# Shaping a nanobody against a TusA-related sulfurtransferase

A cysteine in a loop, just ahead of a proline and a helix, marks one edge of the binding site on this TusA-related sulfurtransferase from Eubacteriales. The site runs along that helix and across to a neighbouring strand, and the binder is a nanobody of 119 residues. All structures here are predicted, and the outcomes are computed from them rather than measured.

Target sequence: MKKHVDARGLSCPEPVLLTRQVLQDQVIQEITVLVDNKVAVENITRIAENSNCQVKVTKQDSDFMLTLIKIK

Starting nanobody: EVQLVESGGGLVQAGGSLRLSCAASGFTFSSALMGWYRQAPGKQRVVVASILSDGITYYPDSVKGRFTISRDNAKNTVYLQMNSLKPEDTAVYYCAKLDVSGYRVKYHWGQGTQVTVSS

Modelled complex:
């Protein structure tokens, strides 16, 4: 299953915590997270790589969209 | 309907301890992202502890080492143990559930409990 989360406007560490929480749901294989700062991009990328996920970052104007796909 | 009821606040001298409790109902507690926030007069409400459904926790540097969040899924209750309290910890403390079921993140708040730390 796929999950989309708009985490723009949220303060550190909430975008990362929300992403970790969603990754725990075993039926979810793909997560798209929208954030508005590079710190969130870096931290979410790190947890994705440590959680056996592929991560793709797409810039949208001043925002960033991260797509995490669980390997396996 | 999500209901969060905080308790355990009060007046305490600096260096003291308090334990806050948050009784939760109206949702599947064991799968929820929960947190404690505080709001001092004239300030924004800010996070002081978060706990994920699997028990992973987060603390800002201002309280790390002094505050401990925990959850008891059998009692649908979140706790905040506050040690080594300082006057700057004086605030209304709120229990929160972060709802990620929709596209936008939504907060569910309790009514808050006052914590006052005297010097």
């Amino acid at each position: 299953m796929k999950k989309h989360v708009d985490a723009r406007g949220l303060s550190c560490p909430e975008p990362v915590l929300l992403t970790r929480q969603v990754l725990q749901d075993q039926v979810i294989q793909e997560i798209t997270v929208l954030v508005d700062n590079k710190v969130a991009v870096e931290n979410i990328t790190r947890i994705a790589e440590n959680s056996n996920c592929q991560v793709k970052v797409t810039k949208q104007d001043s925002d960033f969209m991260l797509t995490l796909i669980k390997i396996k | 309907e999500v209901q969060l009821v905080e308790s355990g606040g009060g007046l305490v001298q600096a260096g003291g301890s308090l334990r806050l409790s948050c009784a939760a109902s109206g949702f599947t507690f064991s799968s929820a992202l929960m947190g404690w926030y505080r709001q001092a007069p004239g300030k924004q409400r800010v996070v002081v502890a978060s706990i994920l459904s699997d028990g992973i926790t987060y603390y800002p540097d201002s309280v790390k080492g002094r505050f401990t969040i925990s959850r008891d899924n059998a009692k649908n209750t979140v706790y905040l143990q506050m040690n080594s309290l300082k006057p700057e910890d004086t605030a209304v403390y709120y229990c929160a559930k972060l709802d990620v079921s929709g596209y936008r993140v939504k907060y569910h708040w309790g009514q808050g409990t006052q914590v006052t730390v005297s010097s």

Numbering is sequential along each chain and follows no antibody scheme. Every change is made in the nanobody, and each variant is built on and compared with the current lead, the best design so far.

## 1. Alanine 32 to serine and tyrosine 107 to histidine

How is binding affected by changing alanine 32 to serine in CDR1 and tyrosine 107 to histidine in CDR3?

Very positively, by prediction, and this variant becomes the current lead. His107 keeps the hydrogen bond to target Glu14 but gives up tyrosine's packing against target Leu10 and Glu14. Ser32 grazes target Gln21, whereas alanine has no steady contact.

Elsewhere, binder Leu33 reaches target Leu17 and binder Val105 pairs its backbone with that of target Asp6, while binder Gly102 loses its bond to target Lys3. The nanobody may be seated better overall, but neither change can be credited alone.

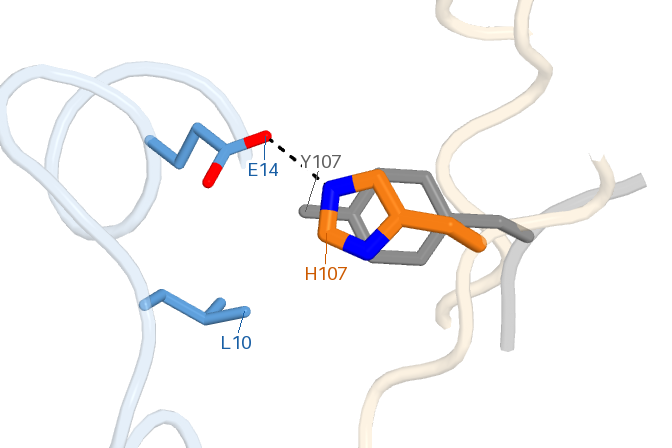
Tyrosine 107 to histidine beside target Leu10 and Glu14, with the old side chain gray, the new one orange and target residues blue. Only one of the repeated predictions is pictured each time, with dashes for its possible hydrogen bonds; some don't hold up in repeat predictions, and the text doesn't count them.

## 2. Leucine 33 to valine

If leucine 33 in CDR1 is changed to valine, does the nanobody lose grip on the target?

Yes, its predicted grip loosens greatly. Leucine lies against Leu17, Leu18 and Gln21 on the target helix, while valine reaches only Gln21. Binder Val100 also leaves target Val22. Valine is still hydrophobic, but probably too short to cover the helix's leucines.

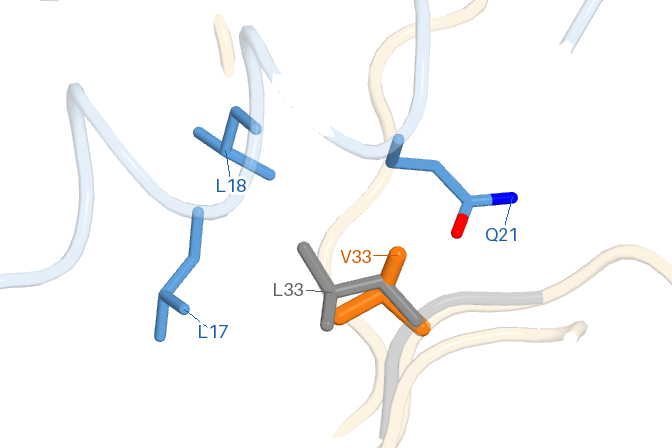
Leucine 33 to valine, with target Leu17, Leu18 and Gln21.

## 3. Leucine 98 to asparagine

Does changing leucine 98 to asparagine in CDR3 favour or disfavour binding?

It strongly disfavours predicted binding. Leucine only brushes target Glu14 and Leu18, and asparagine actually packs against that Leu18. However, binder Leu52 loses target Leu17, and binder Val100 loses target Val22. A polar amide may be a poor substitute for hydrophobic bulk beside a leucine, even when it makes contact.

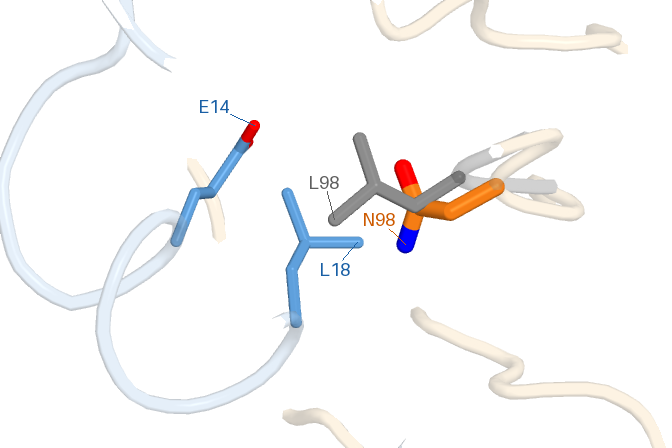
Leucine 98 to asparagine, with target Glu14 and Leu18.

## 4. Arginine 104 to glycine

How does changing arginine 104 to glycine in CDR3 affect the thermodynamic favourability of binding?

It is computed to fall sharply. Either residue makes only glancing contact with target Asp6, but binder Val100 and Ser101 lose their backbone hydrogen bonds to target Lys3, and Val100 leaves target Val22. Glycine frees the backbone, so the loop may hold its binding shape less well.

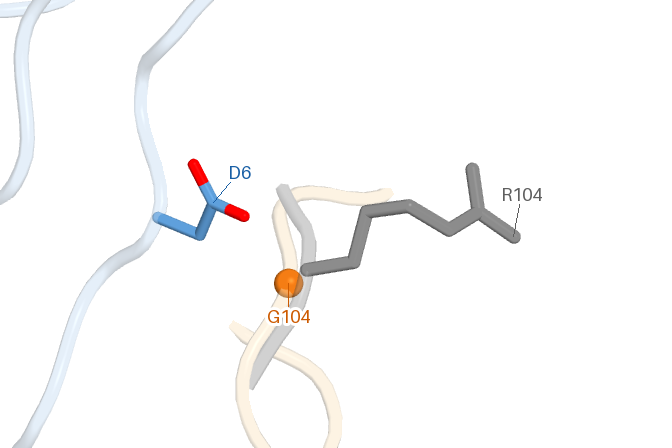
Arginine 104 to glycine, with target Asp6.

## 5. Leucine 52 to histidine

What does changing leucine 52 to histidine in CDR2 do to binding?

Predicted binding suffers badly. Like leucine, histidine rests against target Leu17, Arg20 and Gln21, and it adds a hydrogen bond to the backbone of that Leu17. The contacts do not explain the loss, though burying a polar ring may cost more than its bond repays.

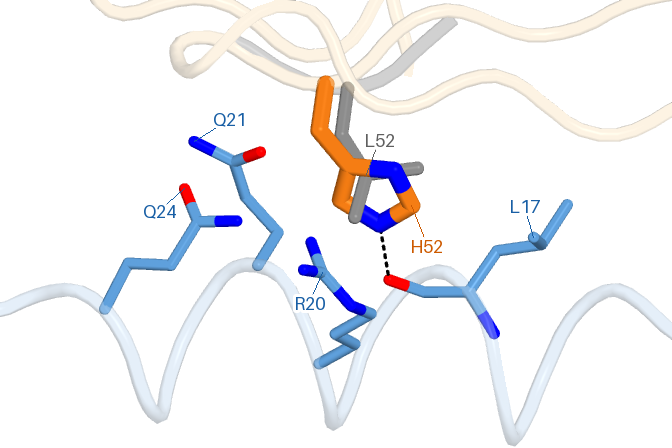
Leucine 52 to histidine, with target Leu17, Arg20, Gln21 and Gln24.

## 6. Serine 31 to aspartate and histidine 107 to tyrosine

Does the nanobody lose grip on changing serine 31 to aspartate in CDR1 and histidine 107 to tyrosine in CDR3?

Yes, the modelled grip is much looser. Asp31 keeps serine's backbone hydrogen bond to target Gln21. Tyr107 still bonds to target Glu14 and regains packing there and on target Leu10. Despite other gains, binder Leu52 loses target Leu17, and binder Val105 loses its backbone pairing with target Asp6. The larger ring may shift CDR3, but the new charge could also be responsible.

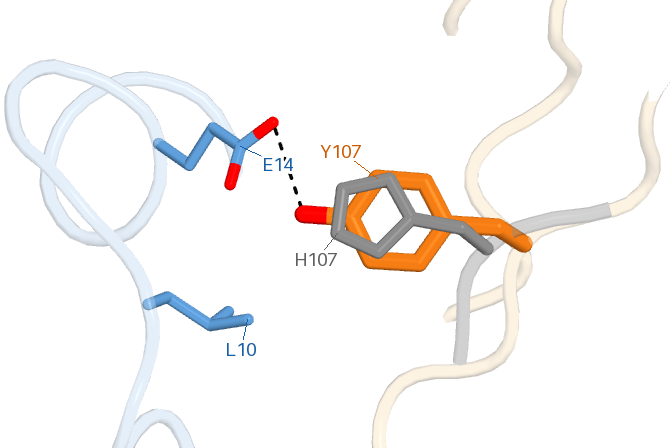
Histidine 107 to tyrosine, with target Leu10 and Glu14.

## 7. Tyrosine 103 to tryptophan

Is binding favoured or disfavoured by changing tyrosine 103 to tryptophan in CDR3?

Neither, by prediction, so the current lead stays. Both rings lie along target His4, Val5 and Asp6, with a backbone pairing to Asp6. Tryptophan adds a hydrogen bond to target His4 and reaches target Thr32. Binder Ser101 and Val105, however, lose their backbone bonds to the target, so gains and losses may cancel.

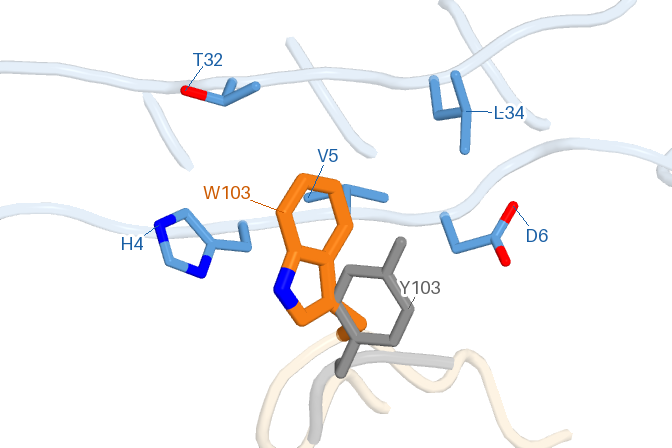
Tyrosine 103 to tryptophan, with target His4, Val5, Asp6, Thr32 and Leu34.

## 8. Leucine 98 to alanine

How does the favourability of binding respond to changing leucine 98 to alanine?

It is predicted to drop steeply. Of leucine's light contacts with target Glu14 and Leu18, alanine keeps only the latter. Binder Ile56, Val100 and Ser101 lose their contacts with target Arg20, Val22 and Lys3, respectively. Together with the asparagine variant, this suggests that leucine's hydrophobic bulk supports the surrounding interface.

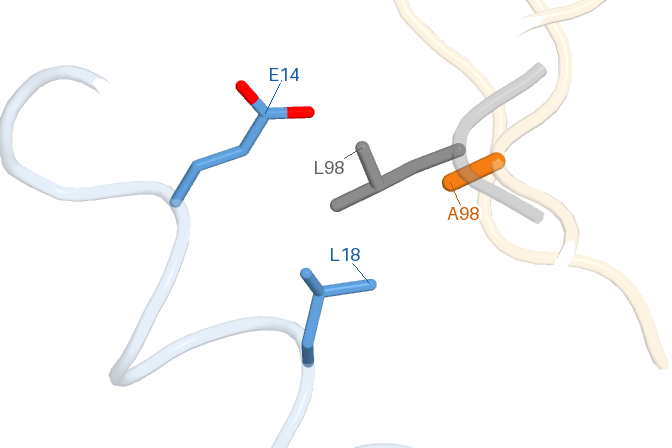
Leucine 98 to alanine, with target Glu14 and Leu18.

## 9. Tyrosine 58 to leucine

How is binding affected by changing tyrosine 58 to leucine in CDR2?

Very negatively, in the prediction. Tyrosine covers target Pro13 and Leu17, and aromatic faces generally stack well on proline. The leucine variant cannot be placed reliably, so blaming the loss of that stacking is only an inference.

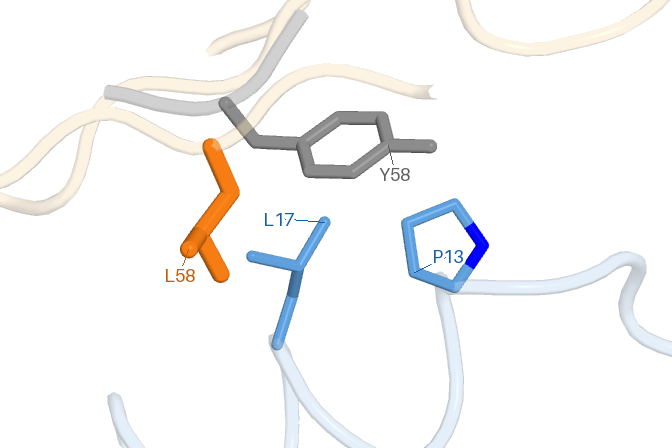
Tyrosine 58 to leucine, with target Pro13 and Leu17.

## 10. Tyrosine 103 to phenylalanine

If tyrosine 103 is changed to phenylalanine, does the grip weaken?

No, the expected grip stays about the same, and the current lead keeps tyrosine. Phenylalanine preserves the packing along target His4, Val5 and Asp6 and the backbone pairing with Asp6. The hydroxyl appears to contribute little.

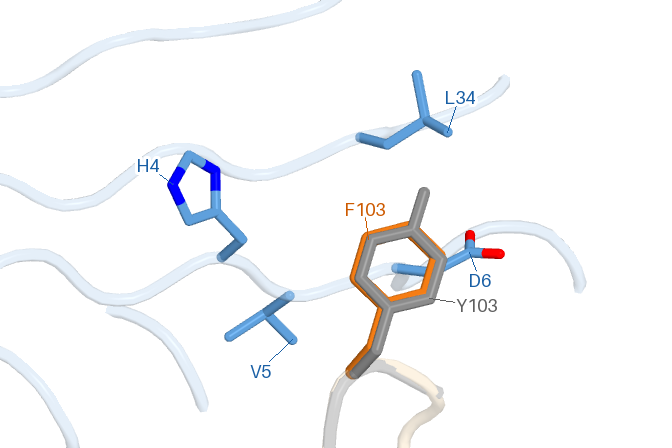
Tyrosine 103 to phenylalanine, with target His4, Val5, Asp6 and Leu34.

## 11. Tyrosine 103 to histidine and histidine 107 to tyrosine

Does changing tyrosine 103 to histidine along with histidine 107 to tyrosine favour or disfavour binding?

The pair heavily disfavours modelled binding. His103 retains the backbone pairing with target Asp6 but loses the packing along target His4, Val5 and Asp6. Tyr107 adds packing against target Leu10 and Glu14 while keeping its hydrogen bond. As in variant 6, binder Val105 loses its backbone bond to target Asp6. The smaller, more polar ring at 103, the larger one at 107, or both could be at fault.

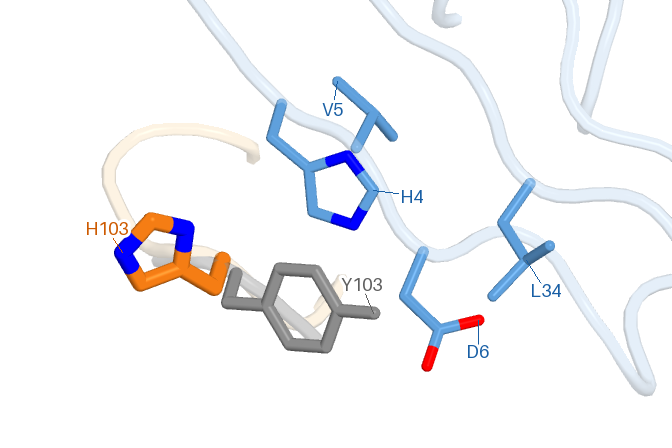
Tyrosine 103 to histidine, with target His4, Val5, Asp6 and Leu34.

## 12. Valine 100 to phenylalanine

What happens to the favourability of binding on changing valine 100 to phenylalanine in CDR3?

It is computed to go down. Valine sits against target Val22 while its backbone bonds to target Lys3. Phenylalanine spreads over target Lys3, Val5 and Val22, but that bond disappears, as do the backbone bonds of binder Ser101 and Val105. The bulky ring probably pushes the loop out of alignment with the target strand.

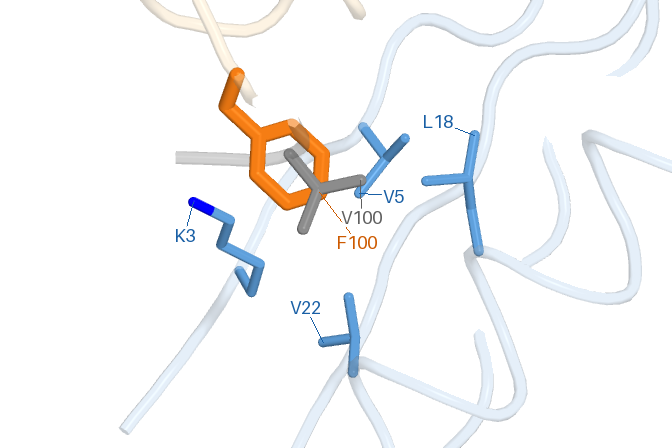
Valine 100 to phenylalanine, with target Lys3, Val5, Leu18 and Val22.

## 13. Serine 50 to phenylalanine and aspartate 54 to threonine

How is binding affected by changing serine 50 to phenylalanine and aspartate 54 to threonine, both in CDR2?

Hardly at all, by prediction, and neither change is kept. Ser50 only skims target Leu17, whereas Phe50 presses on target Glu14 and Leu17. Binder Leu33 and Leu52 lose that same leucine, so the ring may merely replace existing packing. Thr54 keeps aspartate's hydrogen bond and packing with target Gln24. The separate effects of the changes are unknown.

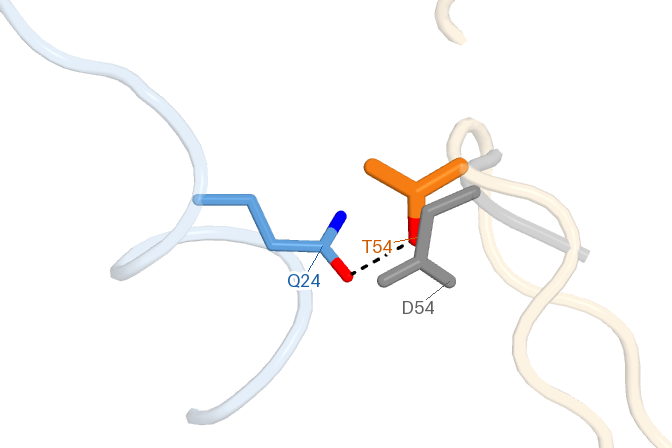
Aspartate 54 to threonine, with target Gln24.

## 14. Tyrosine 58 to methionine

Does changing tyrosine 58 to methionine cost the nanobody grip?

Yes, a great deal of its predicted grip. Methionine keeps tyrosine's contact with target Leu17 but misses target Pro13, and new packing of binder Ser50 against target Leu17 does not compensate. With leucine also faring poorly, this position seems to need a flat ring as well as hydrophobicity.

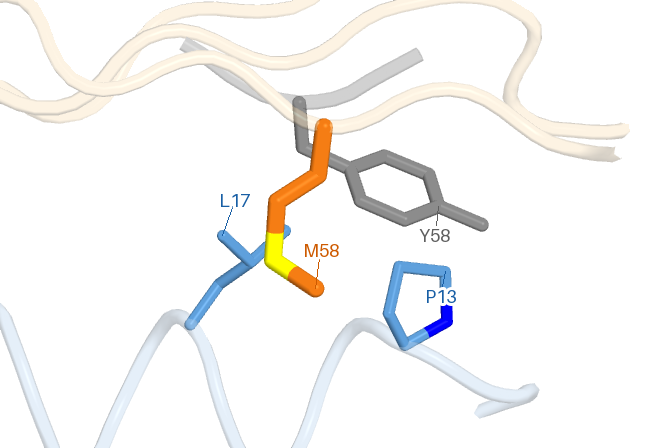
Tyrosine 58 to methionine, with target Pro13 and Leu17.

## 15. Aspartate 54 to serine

Does changing aspartate 54 to serine favour or disfavour binding?

It favours predicted binding, and this variant becomes the current lead. Serine keeps the hydrogen bond to target Gln24 without aspartate's packing. Binder Val47 gains target Pro13, while binder Leu52 loses target Leu17. A small neutral group may make the bond at a lower cost in shed water. Threonine is also neutral and brings no gain in variant 13, but it is bulkier and comes with a second change.

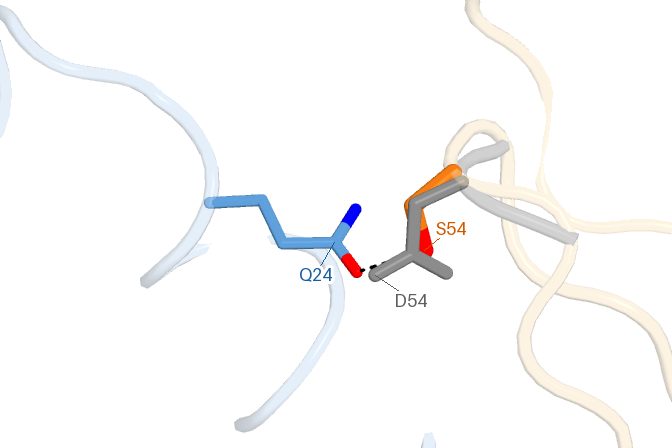
Aspartate 54 to serine, with target Gln24.

## 16. Serine 101 to asparagine

How is the thermodynamic favourability of binding affected by changing serine 101 to asparagine in CDR3?

It is predicted to decline, so serine stays. Both residues bond through their backbone to target Lys3. Binder Arg104 gains a salt bridge with target Asp6 but also nears the like charge of target Arg8, and binder Tyr103 loses target Val5. Repulsion and lost packing may outweigh the bridge.

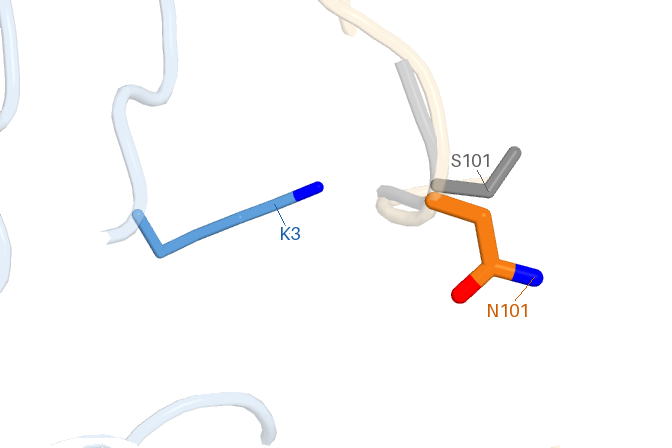
Serine 101 to asparagine, with target Lys3.

## What this target wants from a binder

The best design overall is variant 15, which carries alanine 32 to serine, aspartate 54 to serine and tyrosine 107 to histidine. Its predicted binding is far better than that of the starting nanobody, and its interface is modelled with moderate confidence.

Final nanobody: EVQLVESGGGLVQAGGSLRLSCAASGFTFSSSLMGWYRQAPGKQRVVVASILSSGITYYPDSVKGRFTISRDNAKNTVYLQMNSLKPEDTAVYYCAKLDVSGYRVKHHWGQGTQVTVSS

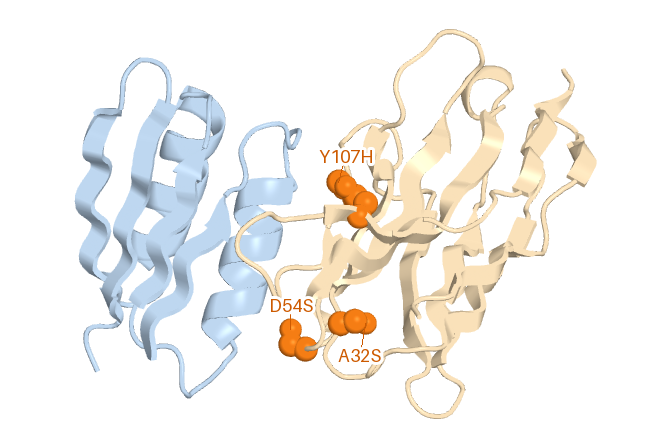
The whole final complex, with the target pale blue, the binder pale orange and side chains that differ from the start as orange spheres.

Along the target helix, the predictions favour leucines at binder positions 33, 52 and 98, and tyrosine at 58 over target Pro13 and Leu17. Polar contacts surround this patch. Binder Tyr37 and His107 bond to target Glu14, while binder Ser31, Ser53 and Ser54 between them engage target Gln21 and Gln24. Serine is preferred to aspartate at 54, and the support for Ser32 and His107 applies to them as a pair.

Along the target strand, the predictions favour a CDR3 that keeps its backbone bonds to target Lys3 and Asp6. That goes with compact Val100 and Ser101 in the binder, arginine rather than glycine at 104, and tyrosine, phenylalanine or tryptophan at 103.

They argue against shortening the binder's interface leucines or making them polar, removing the ring at 58, and crowding positions 100 and 101. Added contacts do not reliably improve predicted binding, and residues with little direct contact can still be costly to replace.